A minibinder against an Actinomycetota NUDIX hydrolase

The starting design was a helical minibinder of 77 residues that laid an acidic loop, between its third and fourth helices, across a basic and aromatic surface of a NUDIX hydrolase from Actinomycetota. All structures and effects on binding described here came from computational predictions of the interface, and none was measured.

Target sequence: MTEPDEGRTVLAAGGVVRRRRVDRGHRKHEEIAVVHRPRYDDWSLPKGKLEPGEPAETGALREVEEETGLRCRLGPELSSTRYRDRHGRPKQVRYWMMDPIEDTDFVPNDEVDELRWCSPHDAVKLLTYEHDRRLVEDLRE

Starting binder sequence: MSDEEMEDLDPEQRHMVREVFGKFYKTASELVEKMSLEEIWEELLEAYMEMPDDDNDNFDIASFQRNLKKMYNRLKQ

Predicted starting complex, target first:
Amino acid sequence: MTEPDEGRTVLAAGGVVRRRRVDRGHRKHEEIAVVHRPRYDDWSLPKGKLEPGEPAETGALREVEEETGLRCRLGPELSSTRYRDRHGRPKQVRYWMMDPIEDTDFVPNDEVDELRWCSPHDAVKLLTYEHDRRLVEDLRE
Amino acid sequence: MSDEEMEDLDPEQRHMVREVFGKFYKTASELVEKMSLEEIWEELLEAYMEMPDDDNDNFDIASFQRNLKKMYNRLKQ
Repeated sequence: MTEPDEGRTVLAAGGVVRRRRVDRGHRKHEEIAVVHRPRYDDWSLPKGKLEPGEPAETGALREVEEETGLRCRLGPELSSTRYRDRHGRPKQVRYWMMDPIEDTDFVPNDEVDELRWCSPHDAVKLLTYEHDRRLVEDLRE
Repeated sequence: MSDEEMEDLDPEQRHMVREVFGKFYKTASELVEKMSLEEIWEELLEAYMEMPDDDNDNFDIASFQRNLKKMYNRLKQ
């Protein structure tokens, strides 16, 4: 009997929120939402810790709405990211593709002061963390 | 210590190197000249154990170790 190690793993969920735009080349392209946090001066994908007993899909939508103000329709699950924090605690973040239900202006909040819509190529340049960049690079394939 | 010599590190990683070593060495080049990679990493780990908890949910300790090694090797050549 294999014992799961997930009781000690920090579990989080988030989303790649996409929208379609028409660019100068007359091609439709997708943009994704990336958020800035002034506390760390970083750019990242919206995500957060799950509440106790919270299904990951529910937490992903909740955290995206909390950080970006966007209510979204859930799409397919993407690759998860796994890493360890500065104390060695393992984390797993599960991500979903998401589409906004409606256009909503961004309103800065205590955690996030800017939301930027970028092509995946530009997002990779902007994102601070390797795990976020890797996730987005895999989408471009 | 300037950000240019620490281009392999992300901003939080650079901050940590400055906090631990900035009062002893003016540049990252001086740091890597005077200390081995193992010594630098052990000092950074000790500093983490002494710091107050920080809830940066994006910090990845393995990424820091990889980036530090990359910086070390680049500046050592």

In the binder's loop, Asn56 hydrogen-bonded to target Arg37 and Tyr129, Asp57 formed a salt bridge with target Arg37, and Asn58 hydrogen-bonded to target Lys47. Binder Tyr48, Pro52, Asp54, Phe59 and Ile61 gathered around target Arg86, and Ile61 also paired its backbone with that of target Arg84. Each trial was built on and compared with the best design so far, called the reference.

The first trial, Asp60→Tyr, was predicted to diminish binding greatly. Near the end of the binder's loop, the aspartate had rested against target Tyr83, whereas the variant could not be placed reliably on the target. A second aromatic ring might in principle stack against a tyrosine, but this site may have lacked room for one.

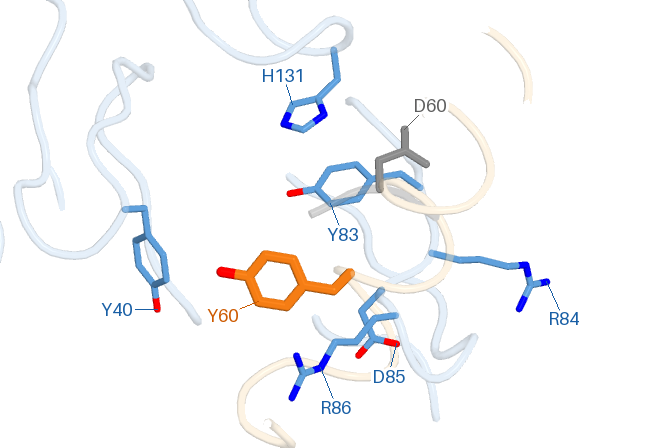
Asp60→Tyr laid onto the reference pose, with the old side chain gray, the new one orange, and target residues including Tyr83, Arg84 and Arg86 blue. In every panel, a dashed line is a polar contact in that particular model; some don't hold up in repeat predictions, and the text doesn't count them.

The second trial combined Pro52→Glu, Asp53→Gln and Phe59→His, and predicted affinity fell sharply. In the binder's loop, Pro52 had made a backbone hydrogen bond to target Arg86, Phe59 had packed against that arginine, and Asp53 had only grazed it and target His87. No dependable pose emerged. Losing the proline's rigidity or the phenyl ring's packing could have been responsible, but the substitutions were not tested separately.

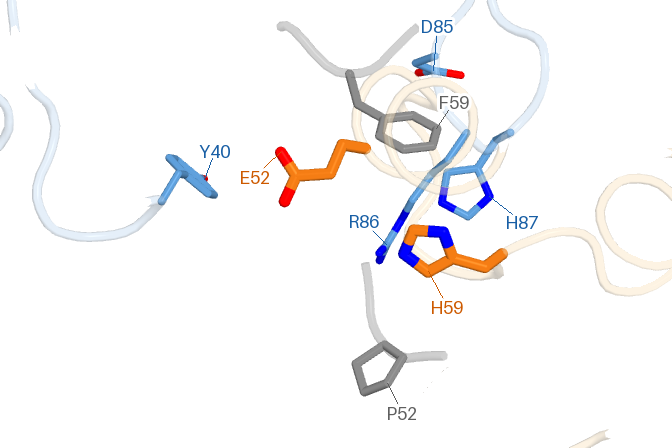
Phe59→His and Pro52→Glu superimposed on the reference pose, with target Tyr40, Asp85, Arg86 and His87.

Glu12→Gln, in the binder's first helix, was expected to hurt badly. The glutamate had made no persistent contact with the target, yet the variant had no well-defined binding mode. Its negative charge may have mattered at a distance from this basic surface, but the contacts did not explain the result.

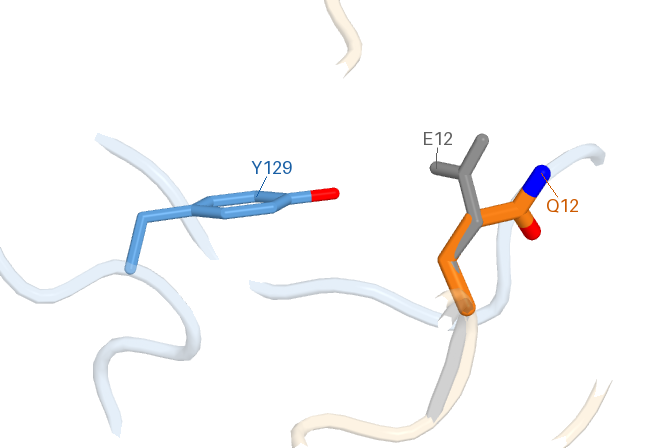
Glu12→Gln laid onto the reference pose, with target Tyr129.

In the fourth trial, Asp60→Pro was predicted to impair binding severely. The binder's aspartate had lain against target Tyr83, and with proline the placement of the whole binder became uncertain. Proline restricts the backbone and removes its amide hydrogen, which may have distorted the approach to the fourth helix.

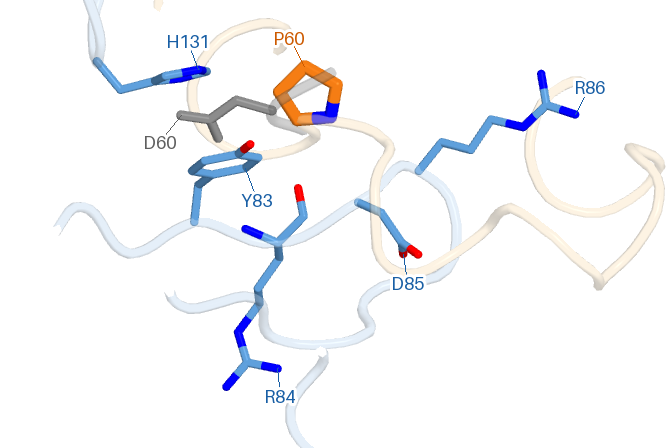
Asp60→Pro overlaid on the reference pose, with target residues including Tyr83, Arg84 and Asp85.

With Asp10→Ser, Glu12→Leu and Asn56→Val together, predicted affinity fell steeply. Binder Asp10 had brushed target Thr128 and Tyr129, and binder Glu12 had lacked a steady partner, but Asn56 had hydrogen-bonded to target Arg37 and Tyr129. The variant gave no trustworthy complex. Valine's side chain cannot form such bonds, although the removal of two negative charges was also a possible cause.

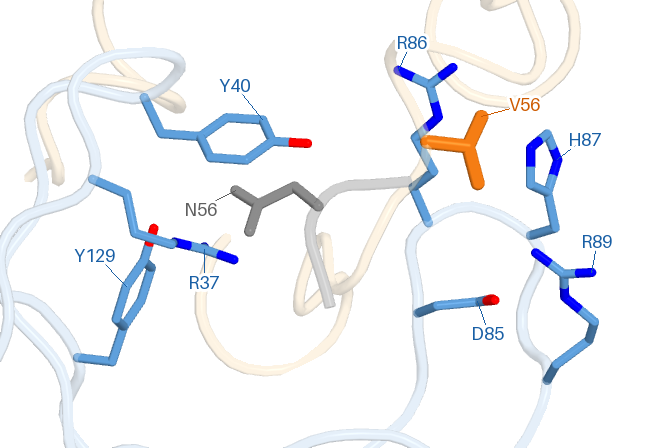
Asn56→Val laid onto the reference pose, with target residues including Arg37, Tyr40 and Tyr129.

The sixth trial, Met51→Trp, was expected to hurt binding. This methionine in the binder's loop had made only glancing contact with target Arg86. An indole can stack on an arginine, but no reliable pose supported that arrangement, and the rigid ring may have been harder to accommodate than a flexible chain.

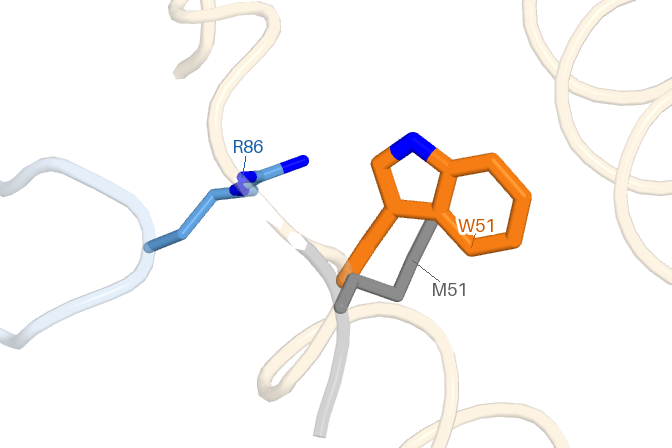
Met51→Trp, shown with target Arg86.

Ala62→Asp, in the binder's fourth helix, was predicted to boost binding. The alanine had had no lasting partner, whereas the aspartate formed a salt bridge with target Arg84. The gain plausibly came from adding a charge pair beside the backbone hydrogen bond that binder Ile61 already made to that residue. Farther away, binder Pro11 gained packing against target Thr128 and Arg133, and binder Glu12 paired its backbone with that of target Thr128. This variant became the reference.

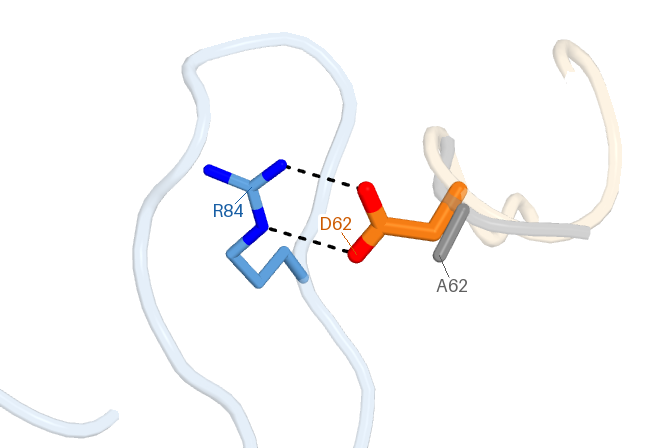
Ala62→Asp, shown with target Arg84.

In the eighth trial, Asp55→Pro was predicted to diminish binding greatly. The binder's aspartate had only skimmed target Tyr40, so lost contact hardly accounted for a variant that could not be positioned with confidence. The loop may have needed the charge, or a backbone shape that proline could not adopt.

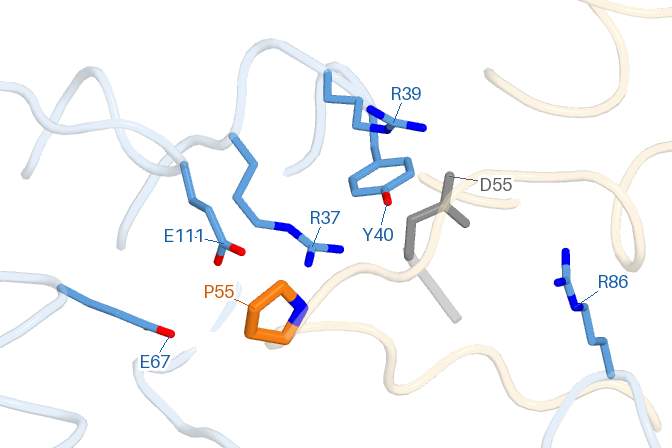
Asp55→Pro superimposed on the reference pose, with target residues including Arg37, Arg39 and Tyr40.

At the next loop position, Asn56→Trp was expected to hurt severely. The binder's asparagine had fitted against target Tyr40 while hydrogen-bonding to target Arg37 and Tyr129. Tryptophan yielded no convincing complex, probably because it was too large for this polar site and could not reproduce the amide's bonds.

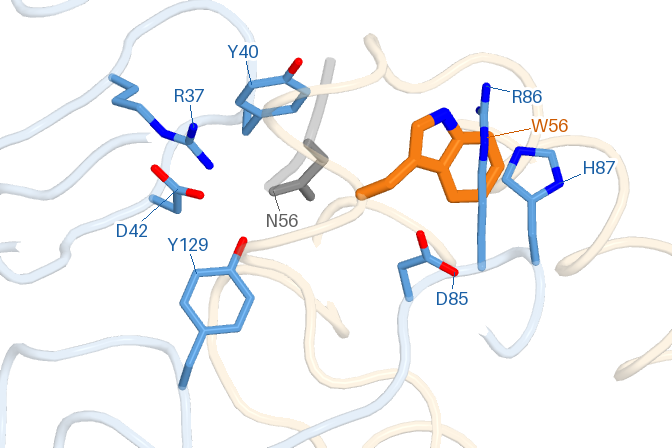
Asn56→Trp laid onto the reference pose, with target residues including Arg37, Tyr40 and Tyr129.

The tenth trial, Asn56→Asp, was predicted to impair binding. In place of the asparagine's side-chain bonds to target Arg37 and Tyr129, the aspartate bonded through its backbone to target Arg37 and Lys47, and through its side chain to the backbone of target Lys49. It also lay near target Glu63 and Glu111, where like charges would repel. Binder Asp57 lost its salt bridges to target Arg37 and Lys47, and binder Glu12 lost its packing against target Tyr129. New contacts from binder Met49, Pro52 and Asp53 to target Arg86 apparently did not compensate.

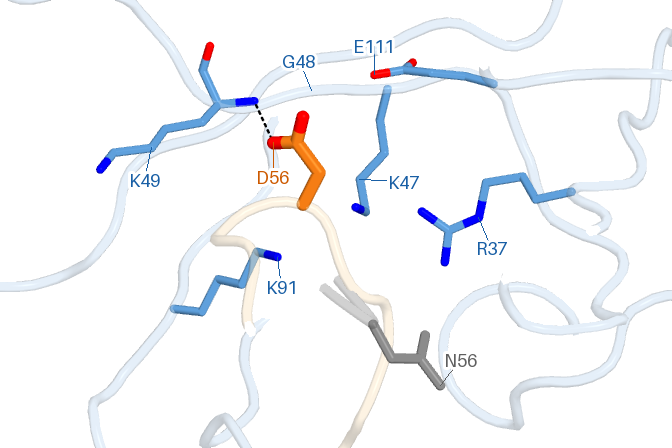
Asn56→Asp with the old binder laid onto the new pose, among target residues including Arg37, Lys47, Lys49 and Glu111.

Predicted affinity fell sharply with Asp55→Trp. A light touch on target Tyr40 gave way to a complex with no settled arrangement. Since two very different replacements had now fared poorly at this binder position, the aspartate's charge or its influence on loop shape seemed to matter more than its direct contact.

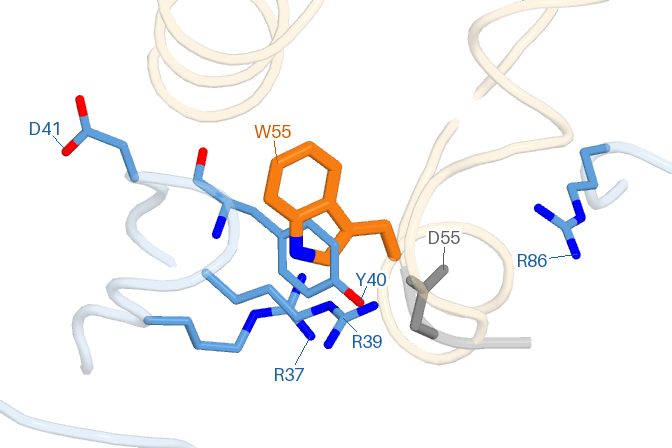
Asp55→Trp overlaid on the reference pose, with target residues including Arg39, Tyr40 and Asp41.

The twelfth trial, Tyr48→Met in the binder's third helix, was predicted to improve binding. Both side chains packed against target Arg86, but the position's backbone hydrogen bond moved from that arginine to target His87. Binder Asp53 gained a salt bridge with target Arg89, while binder Pro11 lost contact with target Arg133, and binder Glu12 gave up its interactions with target Thr128 and Tyr129. The slimmer, more flexible methionine may have let the loop settle differently. It joined Asp62 in the reference.

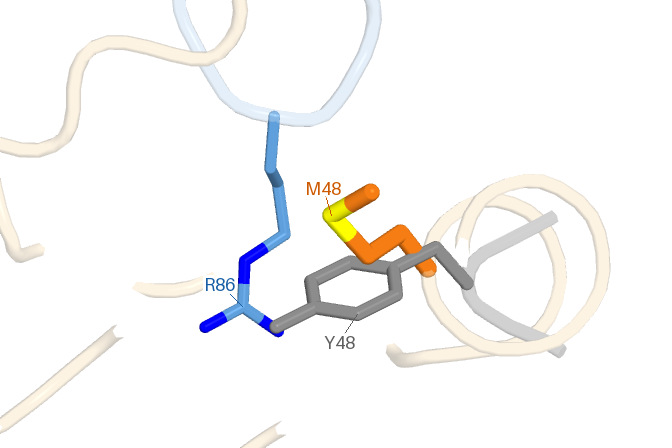
Tyr48→Met with the old binder laid onto the new pose, beside target Arg86.

Asn56→Asp was then tried on this reference, and was expected to help. The asparagine's hydrogen bonds to target Arg37, Tyr40 and Tyr129 gave way to a backbone bond to Arg37, and the new carboxylate lay near target Glu111. Binder Asp57 again lost its salt bridges, and binder Asp55 lost a backbone bond to target Tyr40. This time, however, binder Asp10 came to rest on target Tyr129, and binder Pro11 on target Tyr40 and Asp42. The local contacts did not explain the gain, which may have come from this reseating around the first helix. The same substitution thus had opposite effects with tyrosine and methionine at binder position 48, and here it was carried forward.

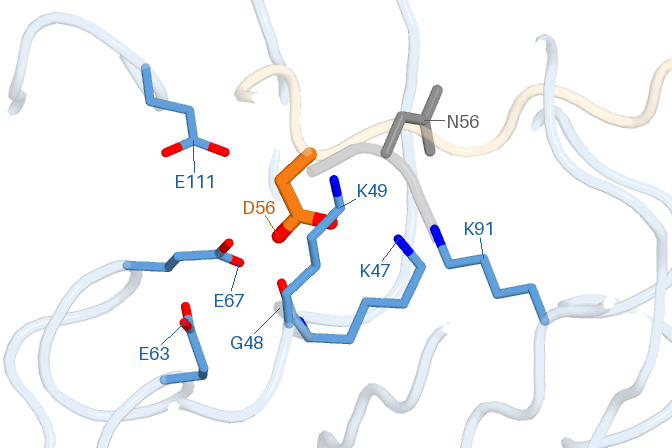
Asn56→Asp with the old binder laid onto the new pose, among target residues including Lys47, Glu63, Glu67 and Glu111.

The fourteenth trial combined Met49→Glu, Asp56→Asn and Asp60→Asn, and predicted affinity rose. The binder's restored Asn56 found a different set of partners, hydrogen-bonding to target Arg37, Glu67 and Glu111 while its backbone bonded to target Arg37 and Lys47. A neutral amide can donate hydrogen bonds to carboxylates that would repel an aspartate, which offered a plausible reason for the gain. Binder Asn60 kept the packing against target Tyr83, and binder Glu49 only brushed target His87, where the methionine had packed. Binder Met48 and Met51 left target Arg86, binder Asp53 settled against it and target His87, and binder Asp55 paired its backbone with that of target Lys49. No single substitution could be credited, and all three entered the reference.

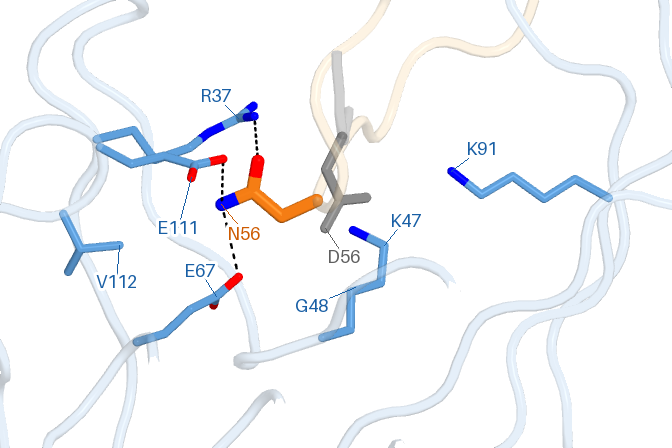
Asp56→Asn, shown with target residues including Arg37, Lys47, Glu67 and Glu111.

Asn60→Leu was predicted to impair binding greatly. The binder's asparagine had leaned on target Tyr83, but leucine, though similar in shape, left the pose unresolved. Taken with the tyrosine and proline variants, this suggested that the end of the loop needed a small polar residue, perhaps to organize the start of the fourth helix.

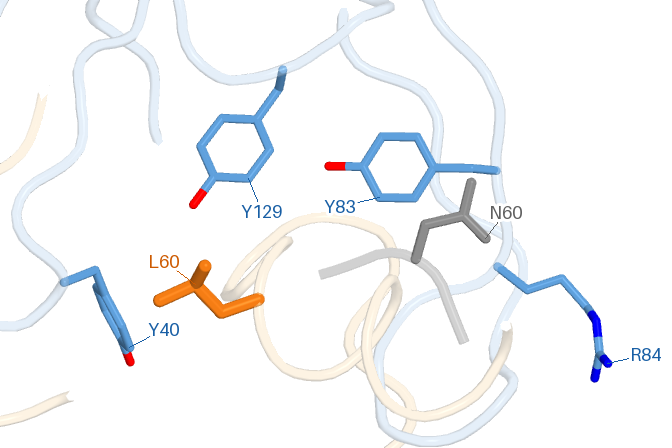
Asn60→Leu laid onto the reference pose, with target Tyr40, Tyr83, Arg84 and Tyr129.

Together, Asp54→Arg, Asn58→Asp and Ile61→Arg were expected to hurt badly. Binder Asp54 had formed a salt bridge with target Arg39, binder Asn58 had hydrogen-bonded to target Lys47 and His131, and binder Ile61 had lain along target Arg84, Asp85 and Arg86. No credible pose remained. Bringing two arginines to an arginine-rich surface probably caused repulsion, although the individual effects could not be separated.

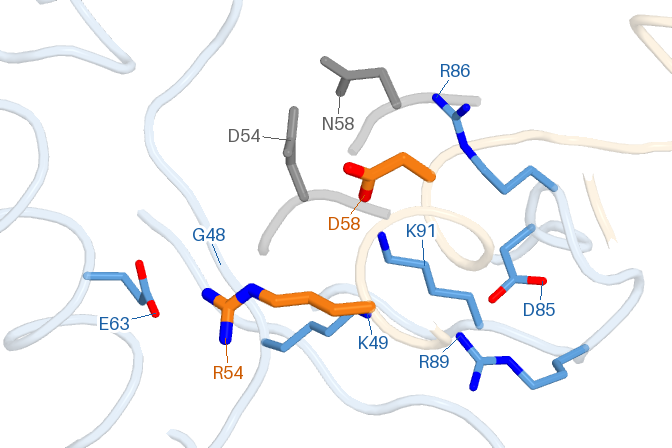
Asn58→Asp and Asp54→Arg superimposed on the reference pose, with target residues including Lys49, Arg86, Arg89 and Lys91.

The best design overall came from the fourteenth trial and was predicted to bind far better than the start. It carried Tyr48→Met, Met49→Glu, Asp60→Asn and Ala62→Asp, with binder position 56 returned to asparagine.

Final binder sequence: MSDEEMEDLDPEQRHMVREVFGKFYKTASELVEKMSLEEIWEELLEAMEEMPDDDNDNFNIDSFQRNLKKMYNRLKQ

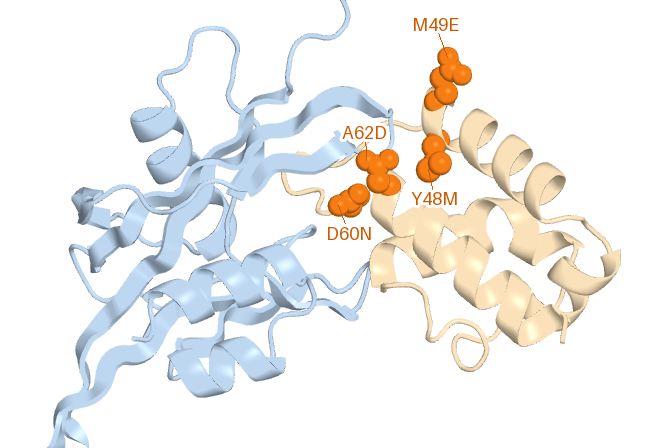
The whole final complex, with the target pale blue, the binder pale orange, and side chains that differ from the start as orange spheres.

Against this target, the predictions favored an acidic, polar binder segment spanning positions 53 to 62. Its aspartates met the target's basic residues: position 53 paired with Lys49 and Arg89, 54 with Arg39, 57 with Arg86, and 62 with Arg84, this last pairing supported by a single substitution. In the best design, binder Asn56 served the mixed charges of target Arg37, Glu67 and Glu111, although the preference between amide and acid there depended on the rest of the binder. Binder Asn58 reached target Lys47 and His131, and position 60 suited a small polar side chain against target Tyr83. Binder Phe59 and Ile61 supplied nonpolar packing around target Arg86, methionine was preferred to tyrosine at binder position 48, and binder Asp10, Pro11, Glu12 and His15 formed a second patch around target Tyr40 and Tyr129.

The predictions disfavored proline at binder positions 55 and 60, large aromatic residues at 51, 55, 56 and 60, leucine at 60, and a combination that brought arginines to 54 and 61. They also favored keeping the binder's Glu12 and Asp55, even in poses where those acidic residues made little or no contact with the target.